# Nanobody substitutions against a DUF2087 protein

The target is a DUF2087 domain-containing protein from Streptomyces.

Target sequence: MSQNTDQPSAAARTHEPSDRTPRGVGDLFSGGRLVAIPRKAARREQLLAHLTETLFAPDREYSEPEVNDALRTVHEDCSALRRYLITSGHLTRTRDGSSYRRATTTR

Starting nanobody, numbered sequentially along the chain: QWQLVESGGGLVQAGGSLRLSCTASGFTLSFSSVGWYRQTAGNEREWVAFIALSGSTDYADSVKGRFTISRDNAKNTVYLQMNSLKPEDTAVYYCAARSLYYPGKSWGQGTPVTVSS

Modelled complex:
């Protein structure tokens, strides 16, 4: 219902789409921050896809510090996440590492 | 439940300006990335502008230098300032948001923009 307010409902009633542990990657976060990087590859892949879509714009080049800054908004170990994003193919980078970009739908 | 509502569309002459708004209810845009997209009849939606959770912005080449995306967390609203409008900017404009907490992208209903020559 459009009468639900975000701030009081989220704090007081946990008025999210589910009243139980969220599906997908929601259970990996607390207060907007990633609690841990999943060890299981399938879960980690779900997380990496989600981070790619929420932290990085399509068709933009990023420097490594810019990638780190974006990742640091959700997790302190930005180097581990950056490495996973590259190895999974969600981000691509130039050979010298000077430029990163979000992979297209072709991968 | 939650929803996104676009507003600010209309008819404007070429060279003119419009500011579109995308306001969320039921969830906080400060935990979301937001994109603006546009669609003409018979075509797929085309990405126009993006503001990441971090505040970083980006634009499609066709609108760089003319359009600016911004966020006002106090009003739970994201804006698209469109300057130097051209007839080829005529489209229905949609905002979409993606939260870190939930899978899926949330779409608004669209606001039509017509740029006459």
């Amino acid at each position: 219902m459009s009468q639900n307010t975000d701030q009081p409902s989220a704090a007081a009633r946990t008025h999210e789409p589910s009243d139980r542990t969220p599906r997908g990657v929601g259970d990996l976060f607390s207060g907007g921050r990633l609690v841990a990087i999943p060890r299981k590859a399938a879960r980690r892949e779900q997380l990496l896809a989600h981070l790619t879509e929420t932290l990085f714009a399509p068709d933009r080049e990023y420097s490594e510090p810019e990638v780190n800054d974006a990742l640091r908004t959700v997790h302190e170990d930005c180097s581990a996440l950056r490495r996973y994003l590259i190895t999974s193919g969600h981000l691509t980078r130039t050979r010298d590492g000077s430029s990163y970009r979000r992979a297209t739908t072709t991968r | 439940q939650w929803q996104l509502v676009e507003s600010g569309g209309g008819l404007v002459q070429a060279g003119g300006s419009l500011r579109l708004s995308c306001t969320a209810s039921g969830f906080t845009l400060s935990f979301s990335s937001v994109g603006w997209y546009r669609q003409t009849a018979g075509n797929e939606r085309e990405w126009v502008a993006f503001i990441a959770l971090s505040g970083s912005t980006d634009y499609a080449d066709s609108v760089k230098g003319r359009f600016t995306i911004s966020r006002d967390n106090a009003k739970n609203t994201v804006y698209l300032q469109m300057n130097s409008l051209k007839p080829e900017d005529t489209a229905v404009y949609y905002c979409a948001a993606r939260s870190l907490y939930y899978p899926g992208k949330s779409w608004g209903q669209g606001t039509p923009v017509t740029v006459s020559s």

All structures here, and all gains, losses and ties in binding, are computed rather than measured.

## CDR2 and CDR1 beside target Thr54 and Leu55

Round 1. L53Y binding outlook: predicted neutral against the starting design, which remains the parent. In CDR2, Leu53 rests against target Leu55 and forms a backbone-to-backbone hydrogen bond with target Thr54. In a shifted pose, Tyr53 loses that bond but keeps target Leu55, reaches target Val74 and hydrogen-bonds to the backbone of target Gly32. The gains and the loss may cancel.

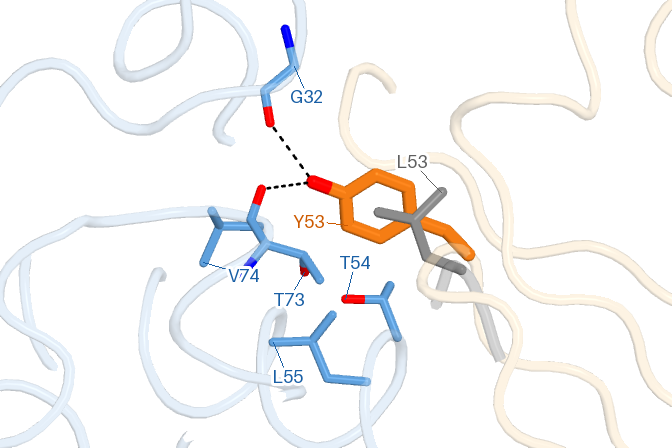
L53Y, with the old side chain in gray, the new one in orange, and target Gly32, Thr54, Leu55 and Val74 in blue. Throughout, dashed lines are the polar contacts of just the one model drawn; the text follows the consensus of the predictions, so the two can differ.

Round 2. The thing to know about S33W is that it weakens the predicted interaction. Ser33 in CDR1 sits against target Thr54, whereas the tryptophan variant cannot be placed on the target reliably. An indole is probably too bulky for this spot, and the parent keeps serine.

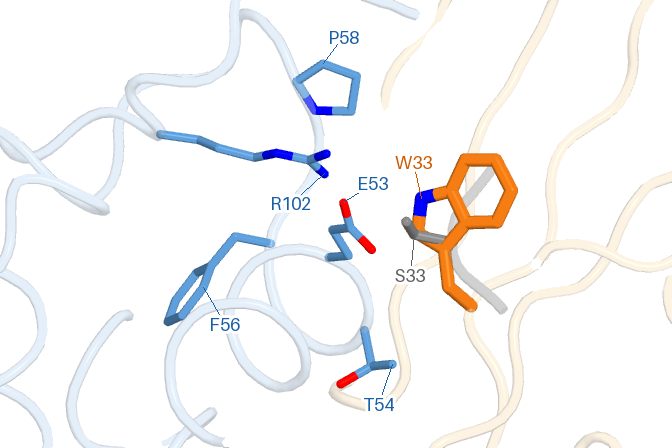
S33W with target Glu53, Thr54, Phe56 and Pro58.

## CDR3 and CDR1 around target Phe29 and His50

Round 3. Y102R makes predicted binding stronger, and this variant becomes the parent. Tyrosine and arginine both only graze target His50 from this CDR3 position, so the direct contacts do not explain the gain. Elsewhere, binder Tyr37 and Lys105 pick up target Arg107, and binder Leu100 trades target Thr54 for Gly32, which suggests an indirect effect.

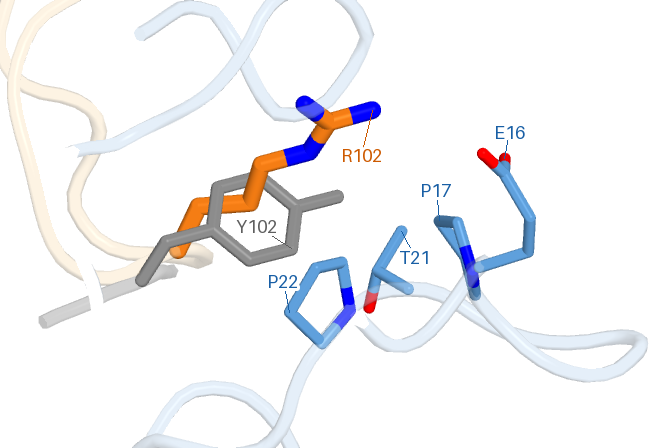
Y102R with target Glu16, Pro17, Thr21 and Pro22.

Round 4. For F31L, Y101H and R102K together, the computed binding outlook is negative, and the parent stays. Binder Phe31 lies against target Gly31 and Gly32, while binder Tyr101 hydrogen-bonds to their backbone and covers target Gly26 and Phe29. Neither Leu31 nor His101 holds a lasting contact, and binder Lys102 only brushes target Gly24. Broad aromatic rings plausibly suit this glycine-rich stretch, where the backbone is exposed, but no single substitution can be blamed.

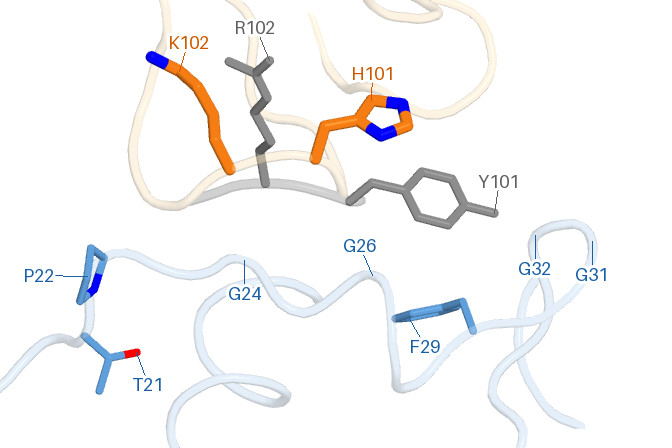
Y101H and R102K with target Gly24, Gly26, Phe29, Gly31 and Gly32.

Round 5. The point about Y101F is that it weakens the modelled interaction, so tyrosine stays. Phe101 still covers target Gly26 and Phe29, but without a hydroxyl it cannot bond to the backbone of target Gly31 and Gly32. Binder Phe31 and Tyr37 also lose contacts. The hydroxyl appears to supply an anchor that the ring alone cannot.

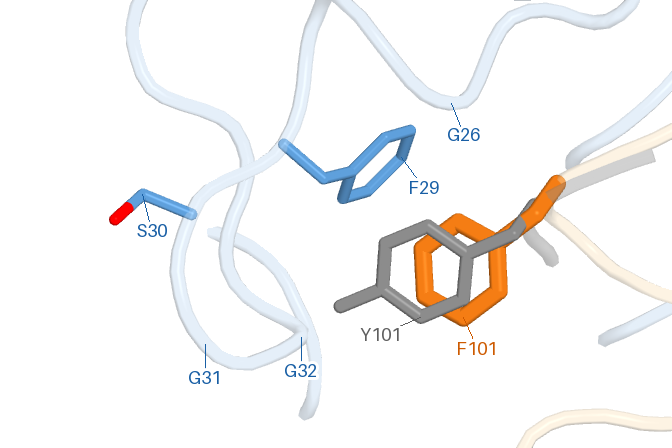
Y101F with target Gly26, Phe29, Gly31 and Gly32.

## The CDR2 face and the edges of CDR1 and CDR3

Round 6. S54T makes predicted binding weaker and is dropped. Binder Ser54 has no persistent partner, while the threonine meets target Ala70. The pose moves, and binder Tyr37 loses target Arg107. The added methyl may crowd this part of CDR2, gaining a local contact at the expense of the overall fit.

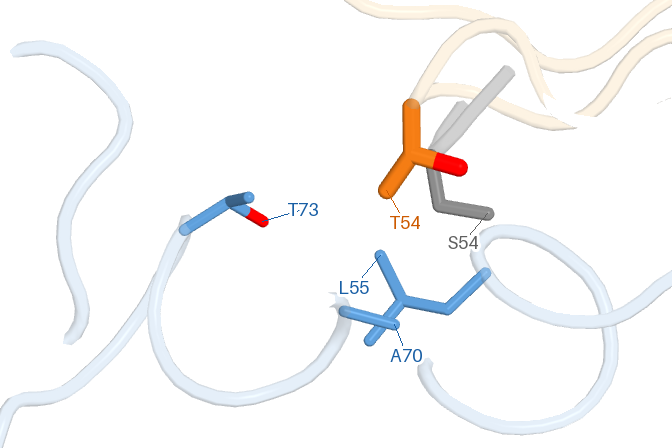
S54T with target Leu55, Ala70 and Thr73.

Round 7. F31Q, F50Y and A52Y binding outlook: predicted neutral, and none is carried forward. Binder Gln31 keeps only a trace of the phenylalanine's contact with target Gly32, and binder position 50 gives up target Phe56 and Ala57. Where Ala52 just skims target Thr54 and Leu55, however, Tyr52 spreads across target Leu55 through Pro58. In the shifted pose, binder Asp58 also forms a salt bridge with target Arg107. These gains may offset the losses.

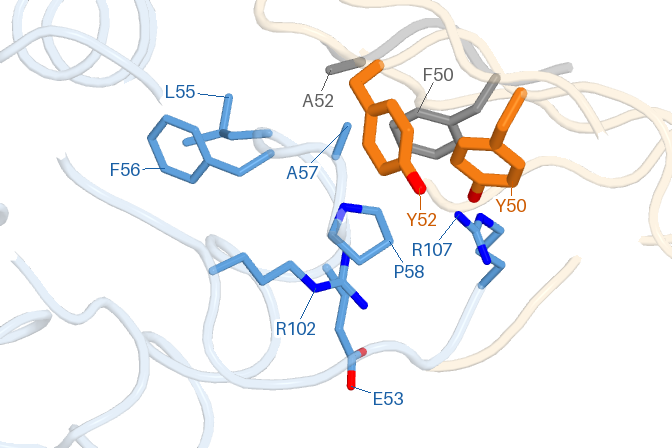
A52Y and F50Y with target Leu55, Phe56, Ala57, Pro58 and Arg107.

Round 8. The thing to know about P103N is that it leaves the predicted interaction about where it is. Pro103 in CDR3 rests on target Gly24, and Asn103 lightly touches target Arg23, Gly24 and Val25. The rigid proline ring seems dispensable here, though the parent is unchanged.

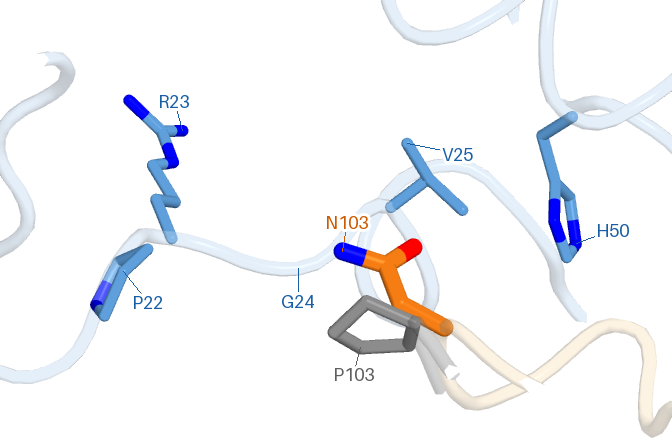
P103N with target Arg23, Gly24 and Val25.

Round 9. D58S, P103G and K105R together make predicted binding stronger, and all three enter the parent. Binder Asp58 lies against target Ala57, whereas Ser58 sits against target Pro58 and hydrogen-bonds to its backbone. Binder Gly103 has only faint contact with target Gly24, and Arg105 lacks the lysine's bond to the backbone of target Arg107. As the pose adjusts, binder Ser33 bonds to the backbone of target Glu53. Serine can donate a hydrogen bond where charged aspartate cannot, which may help, but the credit belongs to the set.

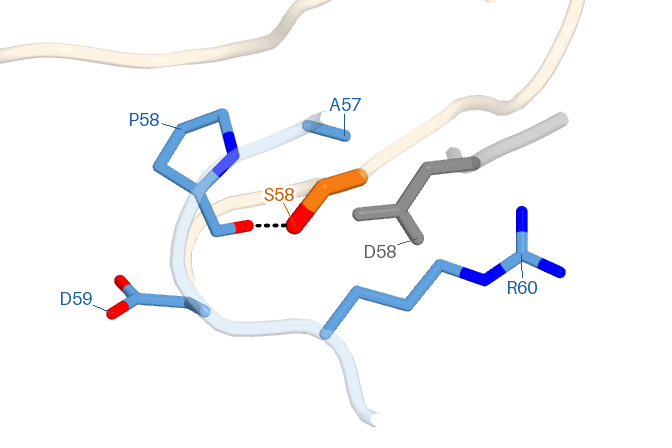
D58S with target Ala57, Pro58, Asp59 and Arg60.

Round 10. T57A binding outlook: expected to be neutral, so the parent keeps threonine. Binder Thr57 skims target Ala57 and Arg60, and the alanine skims only the latter. In the altered pose, binder Ser58 gains a hydrogen bond to target Arg60 while binder Ser54 loses one to target Leu55. The threonine side chain seems to contribute little.

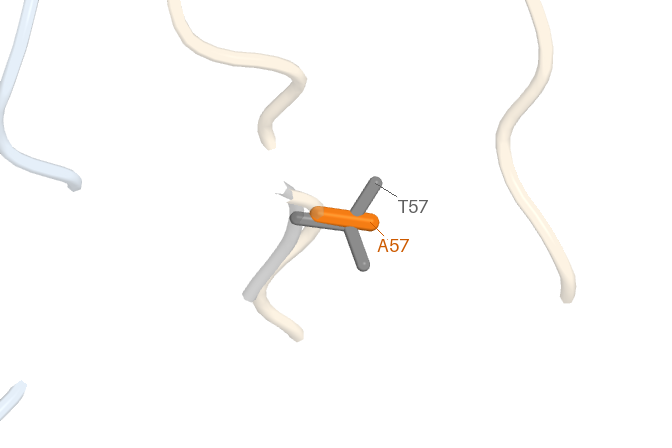
T57A, with the old binder laid onto the new pose and no target residue near enough to draw.

## CDR2 along target Thr54, Tyr62 and Thr73

Round 11. What matters about L53I is that it strengthens the predicted interaction, giving a new parent. Both residues lie against target Thr54 and Leu55 and make the same backbone bond to target Thr54, so the contacts do not explain the difference. The pose does shift, and isoleucine's branching close to the backbone may seat the loop better.

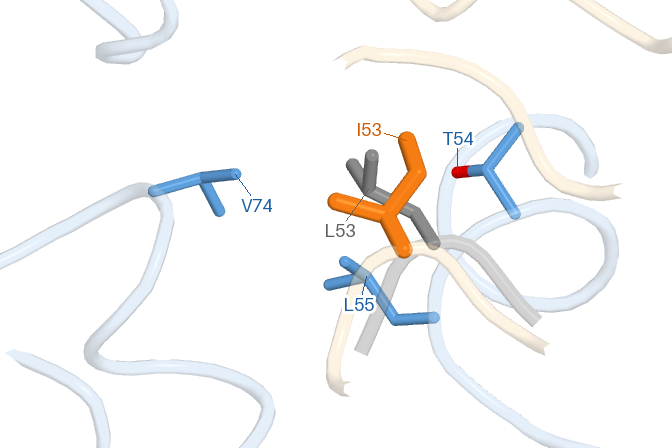
L53I with target Thr54, Leu55 and Val74.

Round 12. S54G makes modelled binding stronger and is carried forward. In the current parent, binder Ser54 touches target Ala70 and bonds to the backbone of target Leu55. Glycine gives up both and merely grazes target Thr73, but the pose moves and the backbone of binder Thr57 gains a bond to target Arg60. With threonine worse than serine and glycine better, this position seems to reward minimal bulk or a freer backbone.

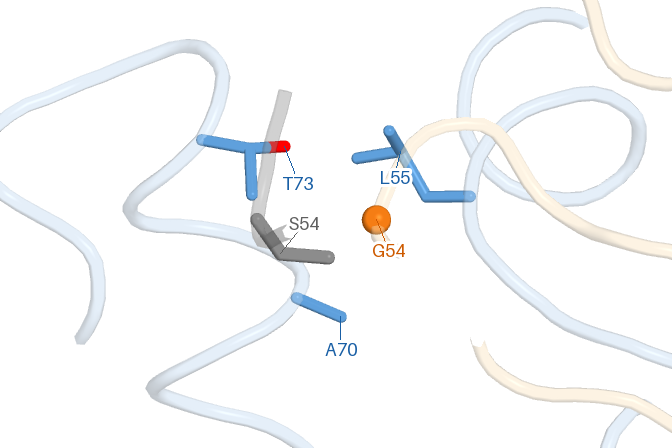
S54G with target Leu55, Ala70 and Thr73.

Round 13. For S56L, the predicted binding outlook is neutral, and the parent stands. Binder Ser56 touches and hydrogen-bonds to target Tyr62, while Leu56 lies against target Asp69, Ala70 and Thr73 instead. Framework residues Tyr37 and Trp47 change partners as the binder moves. New nonpolar contact may compensate for the lost bond.

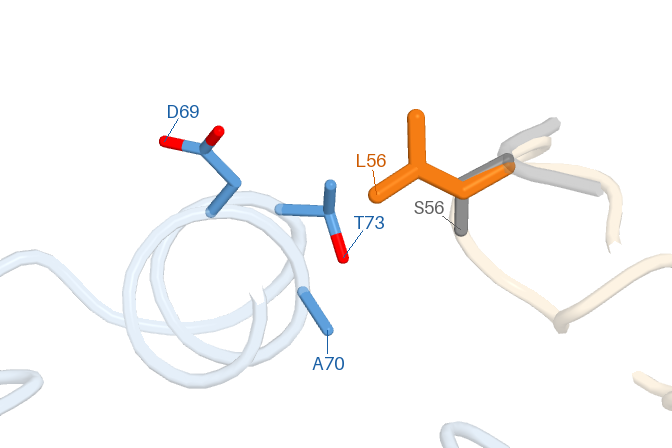
S56L with target Asp69, Ala70 and Thr73, the old binder laid onto the new pose.

## The CDR loops around target His50 to Leu55, and the periphery

Round 14. The thing to know about R102F is that it weakens the computed interaction, so arginine stays. Binder Arg102 only brushes target Gly26 and His50, and Phe102 is similarly loose against target Gly24 and His50. The pose shifts, costing the bonds from binder Thr57 to target Arg60 and from binder Tyr101 to target Gly31, although Tyr101 gains one to target Gly26. Arginine now outperforms two aromatics here, perhaps because a flexible, charged side chain suits a site with so little direct contact.

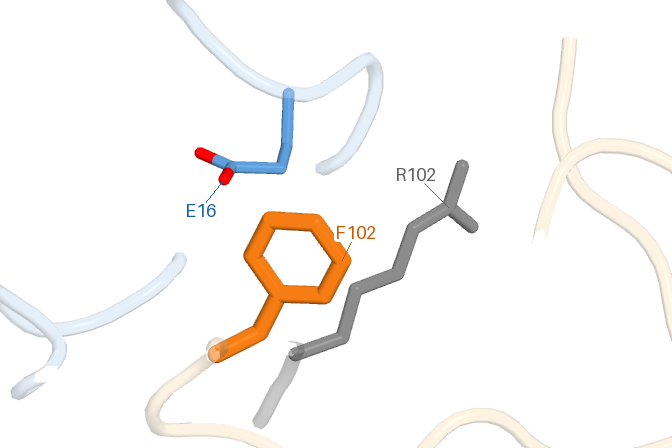
R102F with target Glu16.

Round 15. I53L makes predicted binding far weaker, and the parent keeps isoleucine. The contacts with target Thr54 and Leu55 are again unchanged. The binder shifts, however, so its Tyr37 and Trp47 lose target Arg107 and its Phe50 slides from target Pro58 toward Leu55 and Phe56. The loss exceeds the gain in round 11, suggesting that side-chain shape here matters more beside binder Gly54.

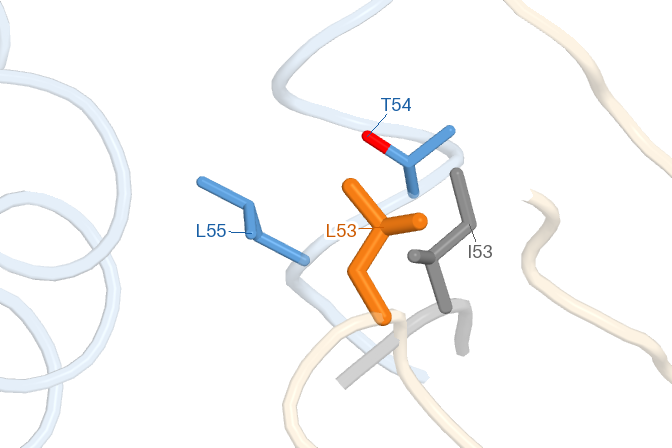
I53L with target Thr54 and Leu55.

Round 16. L100F binding outlook: predicted negative, and leucine is retained. Leu100 in CDR3 nestles among target Phe29, Gly32 and Val74, with its backbone bonded to target His50. Phe100 lies against target Phe29 and His50, and its backbone bonds to target Val25 and Gly26 instead. Next door, binder Tyr101 loses target Phe29 and its bond to target Gly31. The larger, flat ring probably displaces the loop.

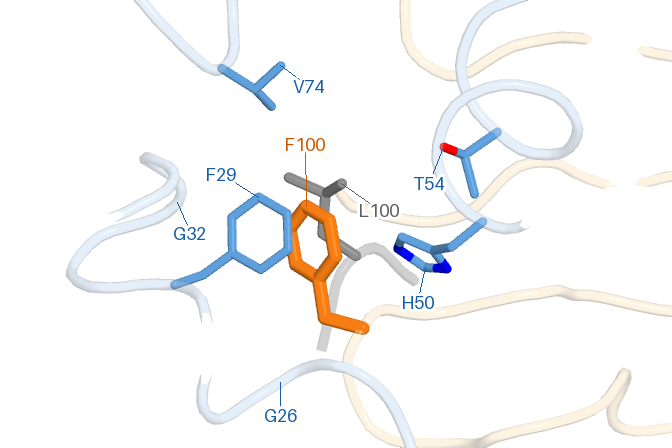
L100F with target Gly26, Phe29, Gly32, His50 and Val74.

Round 17. The point about R98T is that it greatly weakens the predicted interaction, so it is discarded. Arg98 in CDR3 runs along target Glu53 and Thr54 and forms a salt bridge with the glutamate. Short, uncharged threonine retains only target Thr54, and binder Phe31, Thr57 and Leu100 lose contacts as the pose moves. Arginine's reach and charge likely help position all three loops.

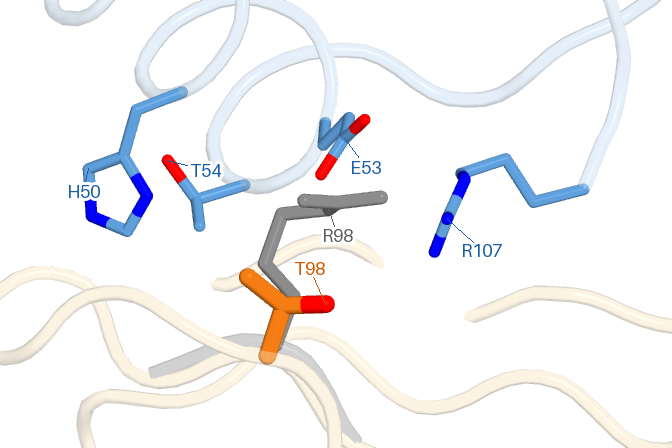
R98T with target His50, Glu53 and Thr54, the old binder laid onto the new pose.

Round 18. G26N makes little difference to predicted binding, and the parent is unchanged. Neither glycine nor asparagine engages the target consistently from this CDR1 position. Binder Tyr101 loses its bond to target Gly31, apparently at little cost.

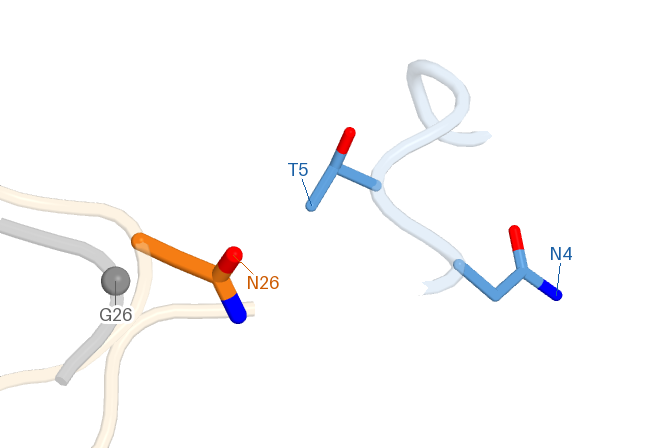
G26N with target Asn4 and Thr5.

## The whole interface

The best design is the one from round 12, carrying L53I, S54G, D58S, Y102R, P103G and K105R. It is predicted to bind far better than the starting nanobody, and its interface is modelled with confidence.

Final sequence: QWQLVESGGGLVQAGGSLRLSCTASGFTLSFSSVGWYRQTAGNEREWVAFIAIGGSTSYADSVKGRFTISRDNAKNTVYLQMNSLKPEDTAVYYCAARSLYRGGRSWGQGTPVTVSS

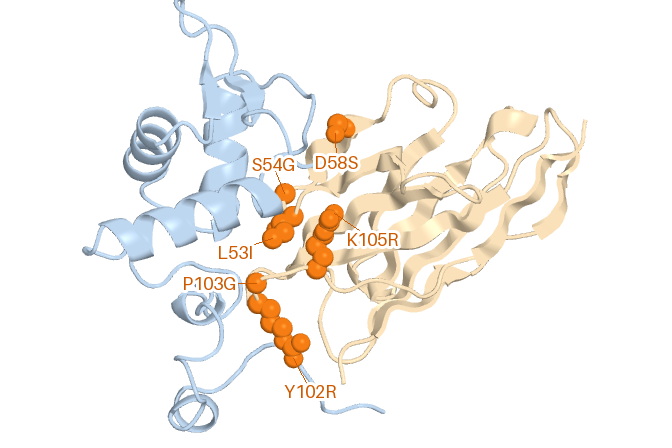
The final complex, with the target in pale blue, the binder in pale orange and the side chains that differ from the start as orange spheres.

In CDR3, the predictions favor a long, positive Arg98 to pair with target Glu53, an aliphatic Leu100 among target Phe29, Gly32 and Val74, and Tyr101 with its hydroxyl on the backbone of target Gly31 and Gly32. Arginine is preferred to tyrosine or phenylalanine at binder position 102, despite little direct contact.

In CDR2, they favor β-branched Ile53 against target Thr54 and Leu55, followed by glycine at binder position 54. Binder Trp47, Phe50 and Ser58 gather around target Pro58, although the benefit of Ser58 is seen only together with Gly103 and Arg105. In CDR1, small Ser33 fits beside target Glu53 and Thr54. Binder positions 26, 56, 57 and 103 each tolerate the single substitution tried.

The predictions argue against adding bulk at binder positions 33, 54 and 100, removing the Tyr101 hydroxyl, giving up the Arg98 salt bridge, or restoring Leu53 beside Gly54. They favor side chains that keep the whole binder well seated, even over ones that add a local contact.